Q: The target is NADH:ubiquinone oxidoreductase from Methylobacterium, possibly just one domain of it: MRLPLIACLVLACTGAAAETAPAPPAVVACDNLVTLRRLMVQQPEGDTIPAEFGGCRAIPAEGVGDVEKRAMIGDAPYECRSLKDGPCLWVRP

The starting binder is a nanobody, numbered sequentially along its chain: EVQLVESGGGVVQPGGSLRLSCVASRILFDDSMIAWYRQTPGNQRDWLATIYDSGKTKYADSVKGRFTVSRDNAKNTVYLQMNSLRPEDTALYYCRDNDDDYWGQGTLVTVSS

A: All the structures and binding outcomes discussed here are computed predictions, not measurements.

Q: What does D99->E + D101->K do in the binder's CDR3?

A: The design ranks about the same, so the parent sequence stays. E99 keeps the salt bridge to target K69 and the backbone hydrogen bond to target L33, adding a backbone bond to V34 and packing against W90. K101 still rests on target V34 but brings a positive charge near the target's R38. A gain at one position may offset repulsion at the other.

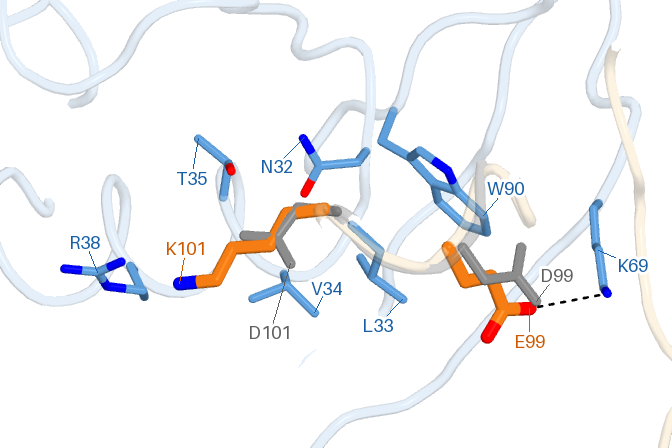
D99->E + D101->K near target V34, R38, K69 and W90, with old side chains gray, new ones orange and target residues blue. The close-ups each come from a single predicted structure, whose polar contacts are dashed; the text goes by what most predictions agree on, which may be fewer bonds.

Q: How about D31->T in the binder's CDR1 + D100->I in CDR3?

A: The ranking is essentially unchanged, and neither replacement is kept. Binder position 31 bonds to target K69 through its backbone, which threonine does as well as aspartate. I100 settles against target V34, which D100 only grazed, but this added hydrophobic contact brings no net benefit.

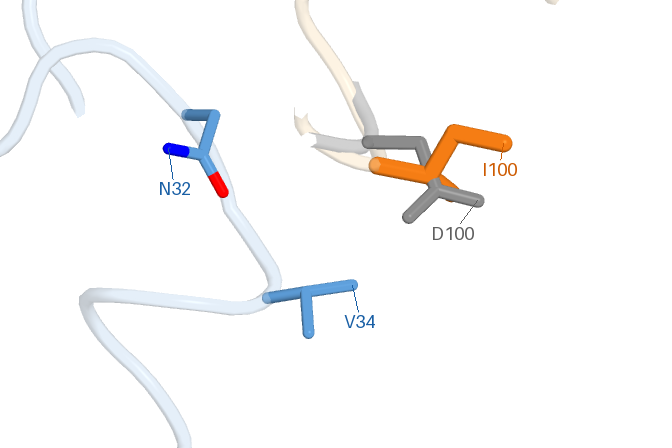
D100->I beside target N32 and V34.

Q: And Y52->S in CDR2 + D99->E?

A: The modelled interaction gets stronger, and this becomes the parent sequence. E99 again reaches target W90 and bonds to the V34 backbone, and it also packs against L33 while holding the K69 salt bridge. The small S52 gives up tyrosine's contact with target E68, whose salt bridge passes from binder K56 to K58. Both the longer side chain at 99 and this rearrangement could contribute.

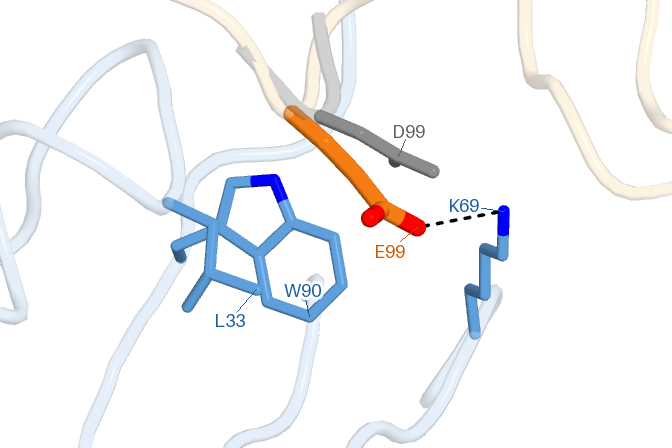
D99->E with target L33, K69 and W90.

Q: What happens with D30->E in CDR1 + K58->S in CDR2 + E99->D?

A: This design ranks worse than the parent sequence. Binder position 30 makes no lasting contact with either side chain. Serine at 58 loses lysine's salt bridge to target E68 and its hydrogen bonds to the L83 and G86 backbone. D99 still pairs with target K69 but no longer packs against L33 and W90.

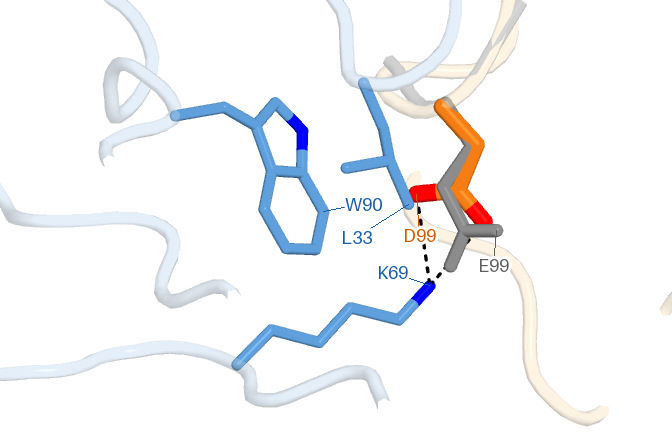
E99->D next to target L33, K69 and W90.

Q: What about K58->S + E99->D on their own?

A: The calculation disfavors this pair too. The same contacts disappear, so D30->E is not needed to explain the previous drop. Serine is too short and lacks the charge to stand in for lysine, though the cost cannot be divided between positions 58 and 99.

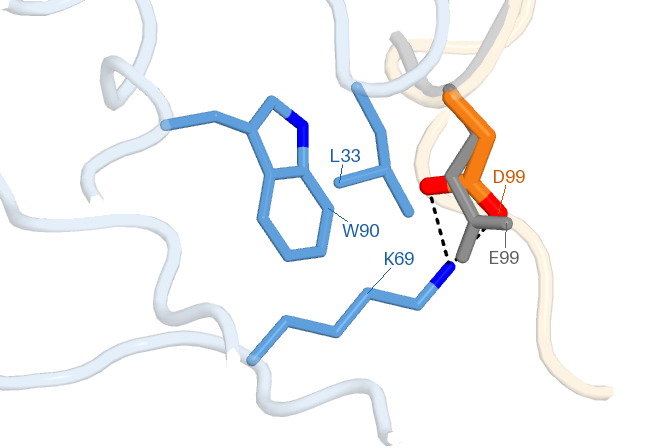
E99->D and the nearby target residues L33, K69 and W90.

Q: How does S32->D in CDR1 + K58->R + R96->Y in CDR3 fare?

A: It comes out about level, leaving the parent sequence in place. R58 reproduces lysine's contacts with target E68, L83 and G86, as suits another long, positive side chain. Y96 trades a salt bridge to target D31 for a hydrogen bond to target N32. Binder D101 also turns to N32, leaving the V34 and R38 it contacts in the parent sequence. Binder position 32 only brushes target K69, before and after.

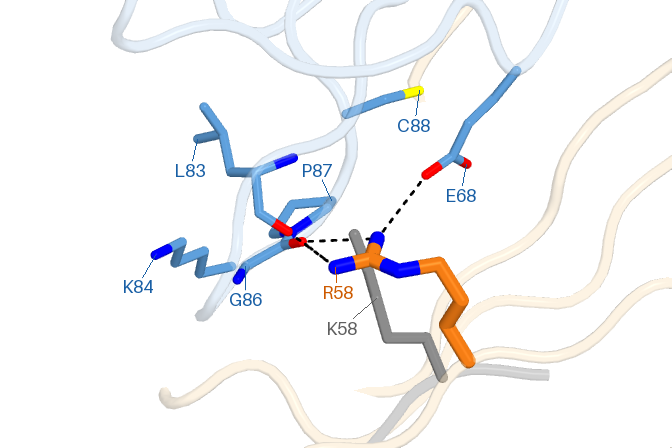
K58->R among target E68, L83, G86 and P87.

Q: What comes of S32->D + D100->G + D101->F?

A: The modelled interaction gets much weaker. F101 loses aspartate's salt bridge to target R38 and its packing on V34, making only glancing contacts instead. G100 has no side chain to offer, and binder E99 loses its backbone bond to target L33. Since the previous design tolerates both S32->D and the loss of the R38 bridge, a more flexible, poorly seated CDR3 is a plausible explanation.

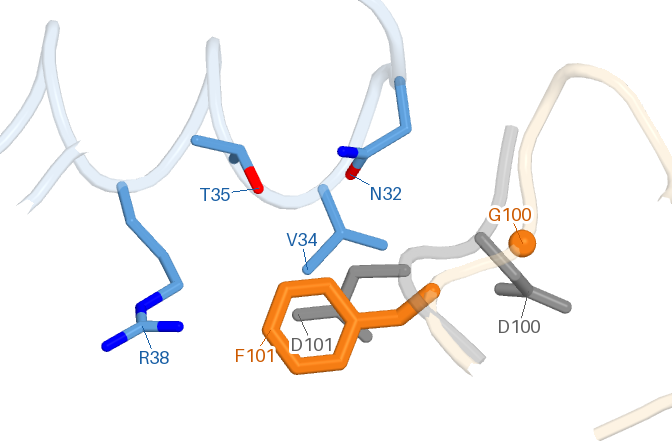
D100->G + D101->F facing target N32, V34, T35 and R38.

Q: And N98->G + E99->D, both in CDR3?

A: The result is a worse ranking. Both positions lose their backbone hydrogen bonds to target L33, and D99 also loses the packing against L33 and W90. The bonds to target W90, V34 and K69 survive. Glycine may loosen a stretch of binder backbone that needs to stay aligned with the target's.

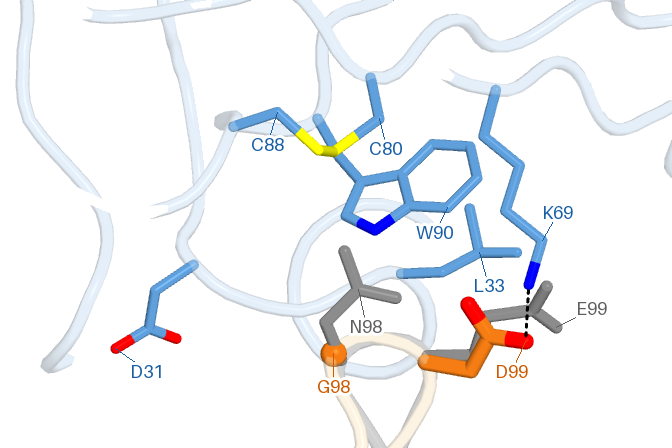
N98->G + E99->D near target L33, K69 and W90.

Q: What does S32->Y + E99->D give?

A: A weaker modelled interaction, so the parent sequence stays. Despite its size, binder Y32 hardly reaches target K69. D99 keeps its backbone bonds and salt bridge and packs against target K69 and W90, but not L33, while binder D101 leaves V34 and R38 for N32. Every design that shortens E99 has fallen back, which suggests length matters there, though that replacement never comes alone.

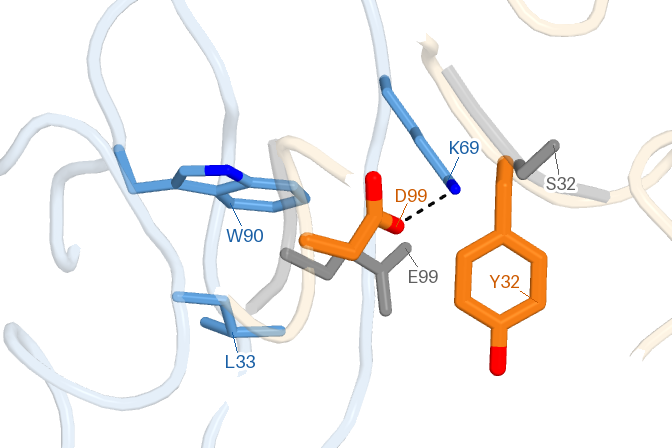
S32->Y + E99->D with target L33, K69 and W90.

Q: What about T50->L in CDR2 + R96->E + D100->Y?

A: This is strongly disfavored by the calculation. No reliable binding pose emerges, so the new contacts are unknown. In the parent sequence, T50 lightly touches target P87, D100 skims N32 and V34, and R96 forms a salt bridge with target D31. Glutamate at 96 would face a like charge, and leucine might crowd P87, but neither explanation is isolated.

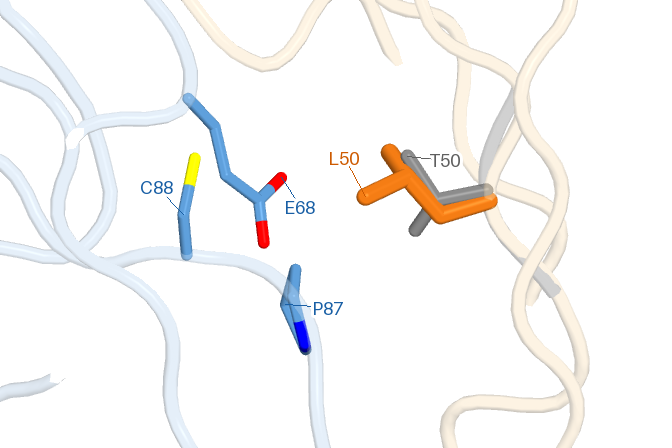
T50->L beside target E68, P87 and C88.

Q: How does K58->M + R96->Y + E99->L compare?

A: It ranks far worse, and the prediction cannot place the binder with confidence. These replacements remove the charges that pair with target E68, D31 and K69, and methionine cannot donate lysine's hydrogen bonds to L83 and G86. Y96 is tolerated in an earlier design, so the cause may lie at 58, at 99 or in the combined loss.

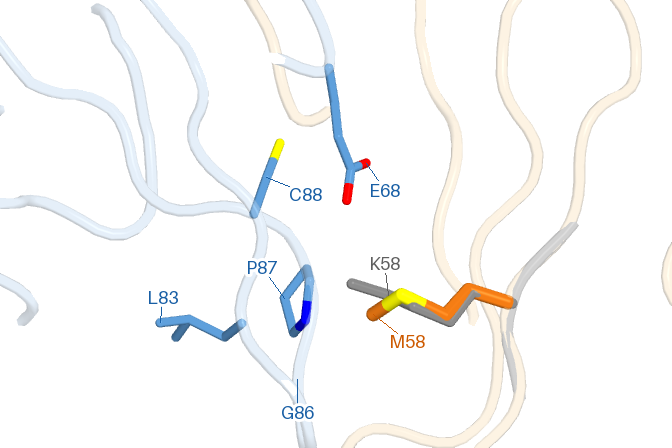
K58->M laid onto the earlier design's pose, near target E68, L83 and G86.

Q: What happens with E99->M + D100->Y?

A: The calculation favors it, and it becomes the new parent sequence. M99 keeps the backbone bonds to target L33 and V34 and the packing against L33, while giving up the K69 salt bridge and W90 contact. Y100 now lies against target V34, as binder D101 lets go of V34 and R38. Covering these hydrophobic residues on the target's helix apparently outweighs the lost charge pairs.

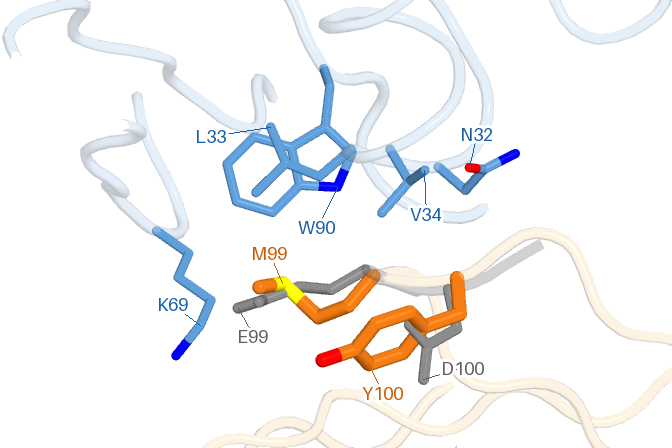
E99->M + D100->Y against target L33, V34, K69 and W90.

Q: And K58->R + N98->D?

A: The modelled interaction weakens, so neither is carried forward. R58 again matches lysine's contacts. D98 keeps the backbone bond to target W90 but loses the one to L33, and it forms no salt bridge. Target K69 swaps its bond with the backbone of binder D31 for a salt bridge with that residue, and framework W47 comes away from target D85. These shifts suggest a poorer fit without showing which replacement causes it.

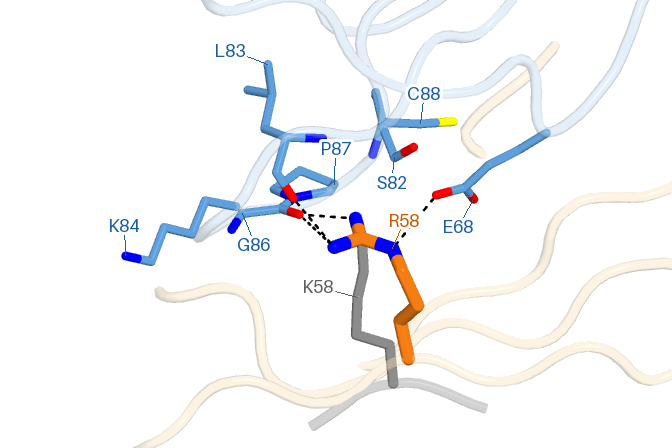
K58->R near target E68, L83, G86 and P87.

Q: What does D30->E + M99->E do?

A: The ranking hardly moves, and the parent sequence keeps M99. Binder position 30 remains out of contact. E99 preserves both backbone bonds and exchanges packing against target L33 for the K69 salt bridge. Methionine and glutamate thus look comparable here, which points to Y100 as the likelier source of the earlier gain.

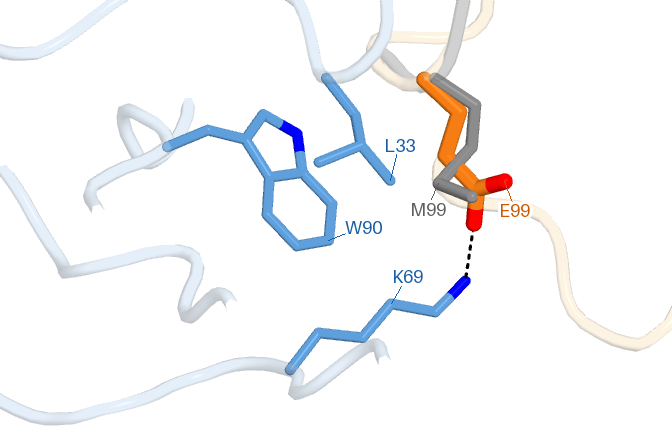
M99->E with target L33, K69 and W90.

Q: How about S32->V + R96->K + N98->D?

A: This ranks better and takes over as the parent sequence. D98 now retains both backbone bonds, to target L33 and W90, and adds a salt bridge to K69, a charge that M99 cannot pair with. K96 loses arginine's bridge to target D31, and binder V32 only grazes K69. Elsewhere, binder A35 and T50 close against target P87, and D101 regains R38. Because N98->D also appears in a design that ranks worse, any benefit seems to depend on the accompanying residues.

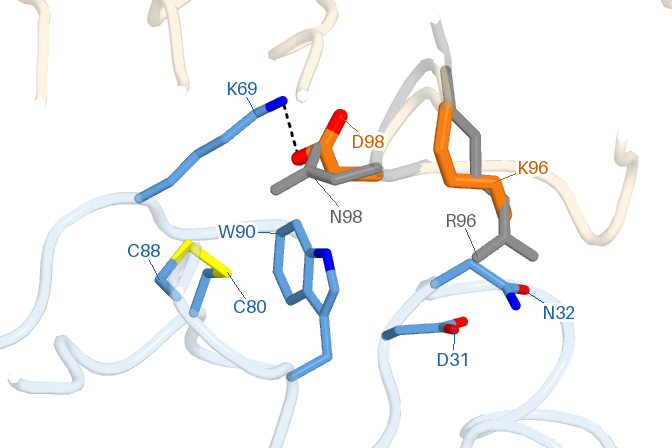
R96->K + N98->D among target D31, N32, K69 and W90.

Q: What is the outcome of K58->W + D98->Y?

A: It is heavily disfavored, with no dependable pose, and the parent sequence stands. The replacements remove the charged partners of target E68 and K69, which are neighbors on one strand. Bulky rings may also disturb the hydrogen bonds that position 58 makes to target L83 and G86, and position 98 to L33 and W90.

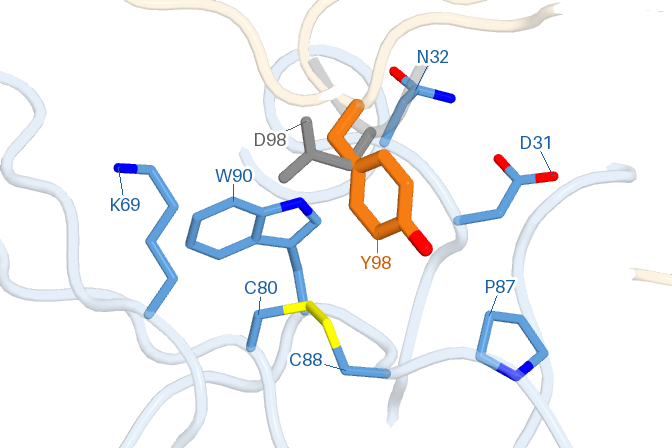
D98->Y near target D31, K69, C88 and W90.

Q: Which design is best overall?

A: The one carrying S32->V + Y52->S + R96->K + N98->D + D99->M + D100->Y, which ranks far better than the start and has a confidently predicted interface: EVQLVESGGGVVQPGGSLRLSCVASRILFDDVMIAWYRQTPGNQRDWLATISDSGKTKYADSVKGRFTVSRDNAKNTVYLQMNSLRPEDTALYYCKDDMYDYWGQGTLVTVSS

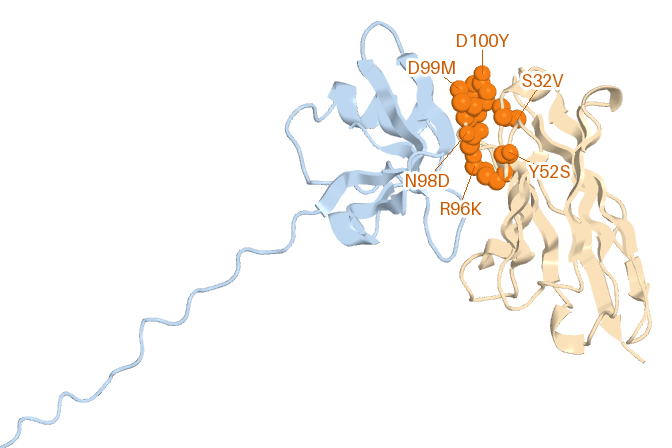
The whole final complex, with the target pale blue, the binder pale orange and side chains that differ from the start as orange spheres.

Q: What does this target want from a binder?

A: The predictions favor a CDR3 whose backbone at 98 and 99 hydrogen-bonds to target L33, V34 and W90. Position 99 does best with a long side chain, methionine or glutamate, and tyrosine at 100 covers target V34. Aspartate at 98 can pair with target K69 in the right company, and D101 can pair with R38, although that bridge is dispensable.

They also favor a long, positive side chain at 58, lysine in the best design, to join target E68 to the L83 and G86 backbone. Binder A35, W47 and T50 pack around target P87, while binder M33 rests on K69 and C88, and the backbone of binder D31 bonds to K69. Binder positions 30 and 32 offer little direct contact.

The calculation disfavors designs that remove the charge at 58, shorten 99 to aspartate, put glycine at 98 or 100, place an acid at 96, or bring aromatic rings to 98 or 101. All of these come in combination with other replacements, so they are cautions rather than separate rules.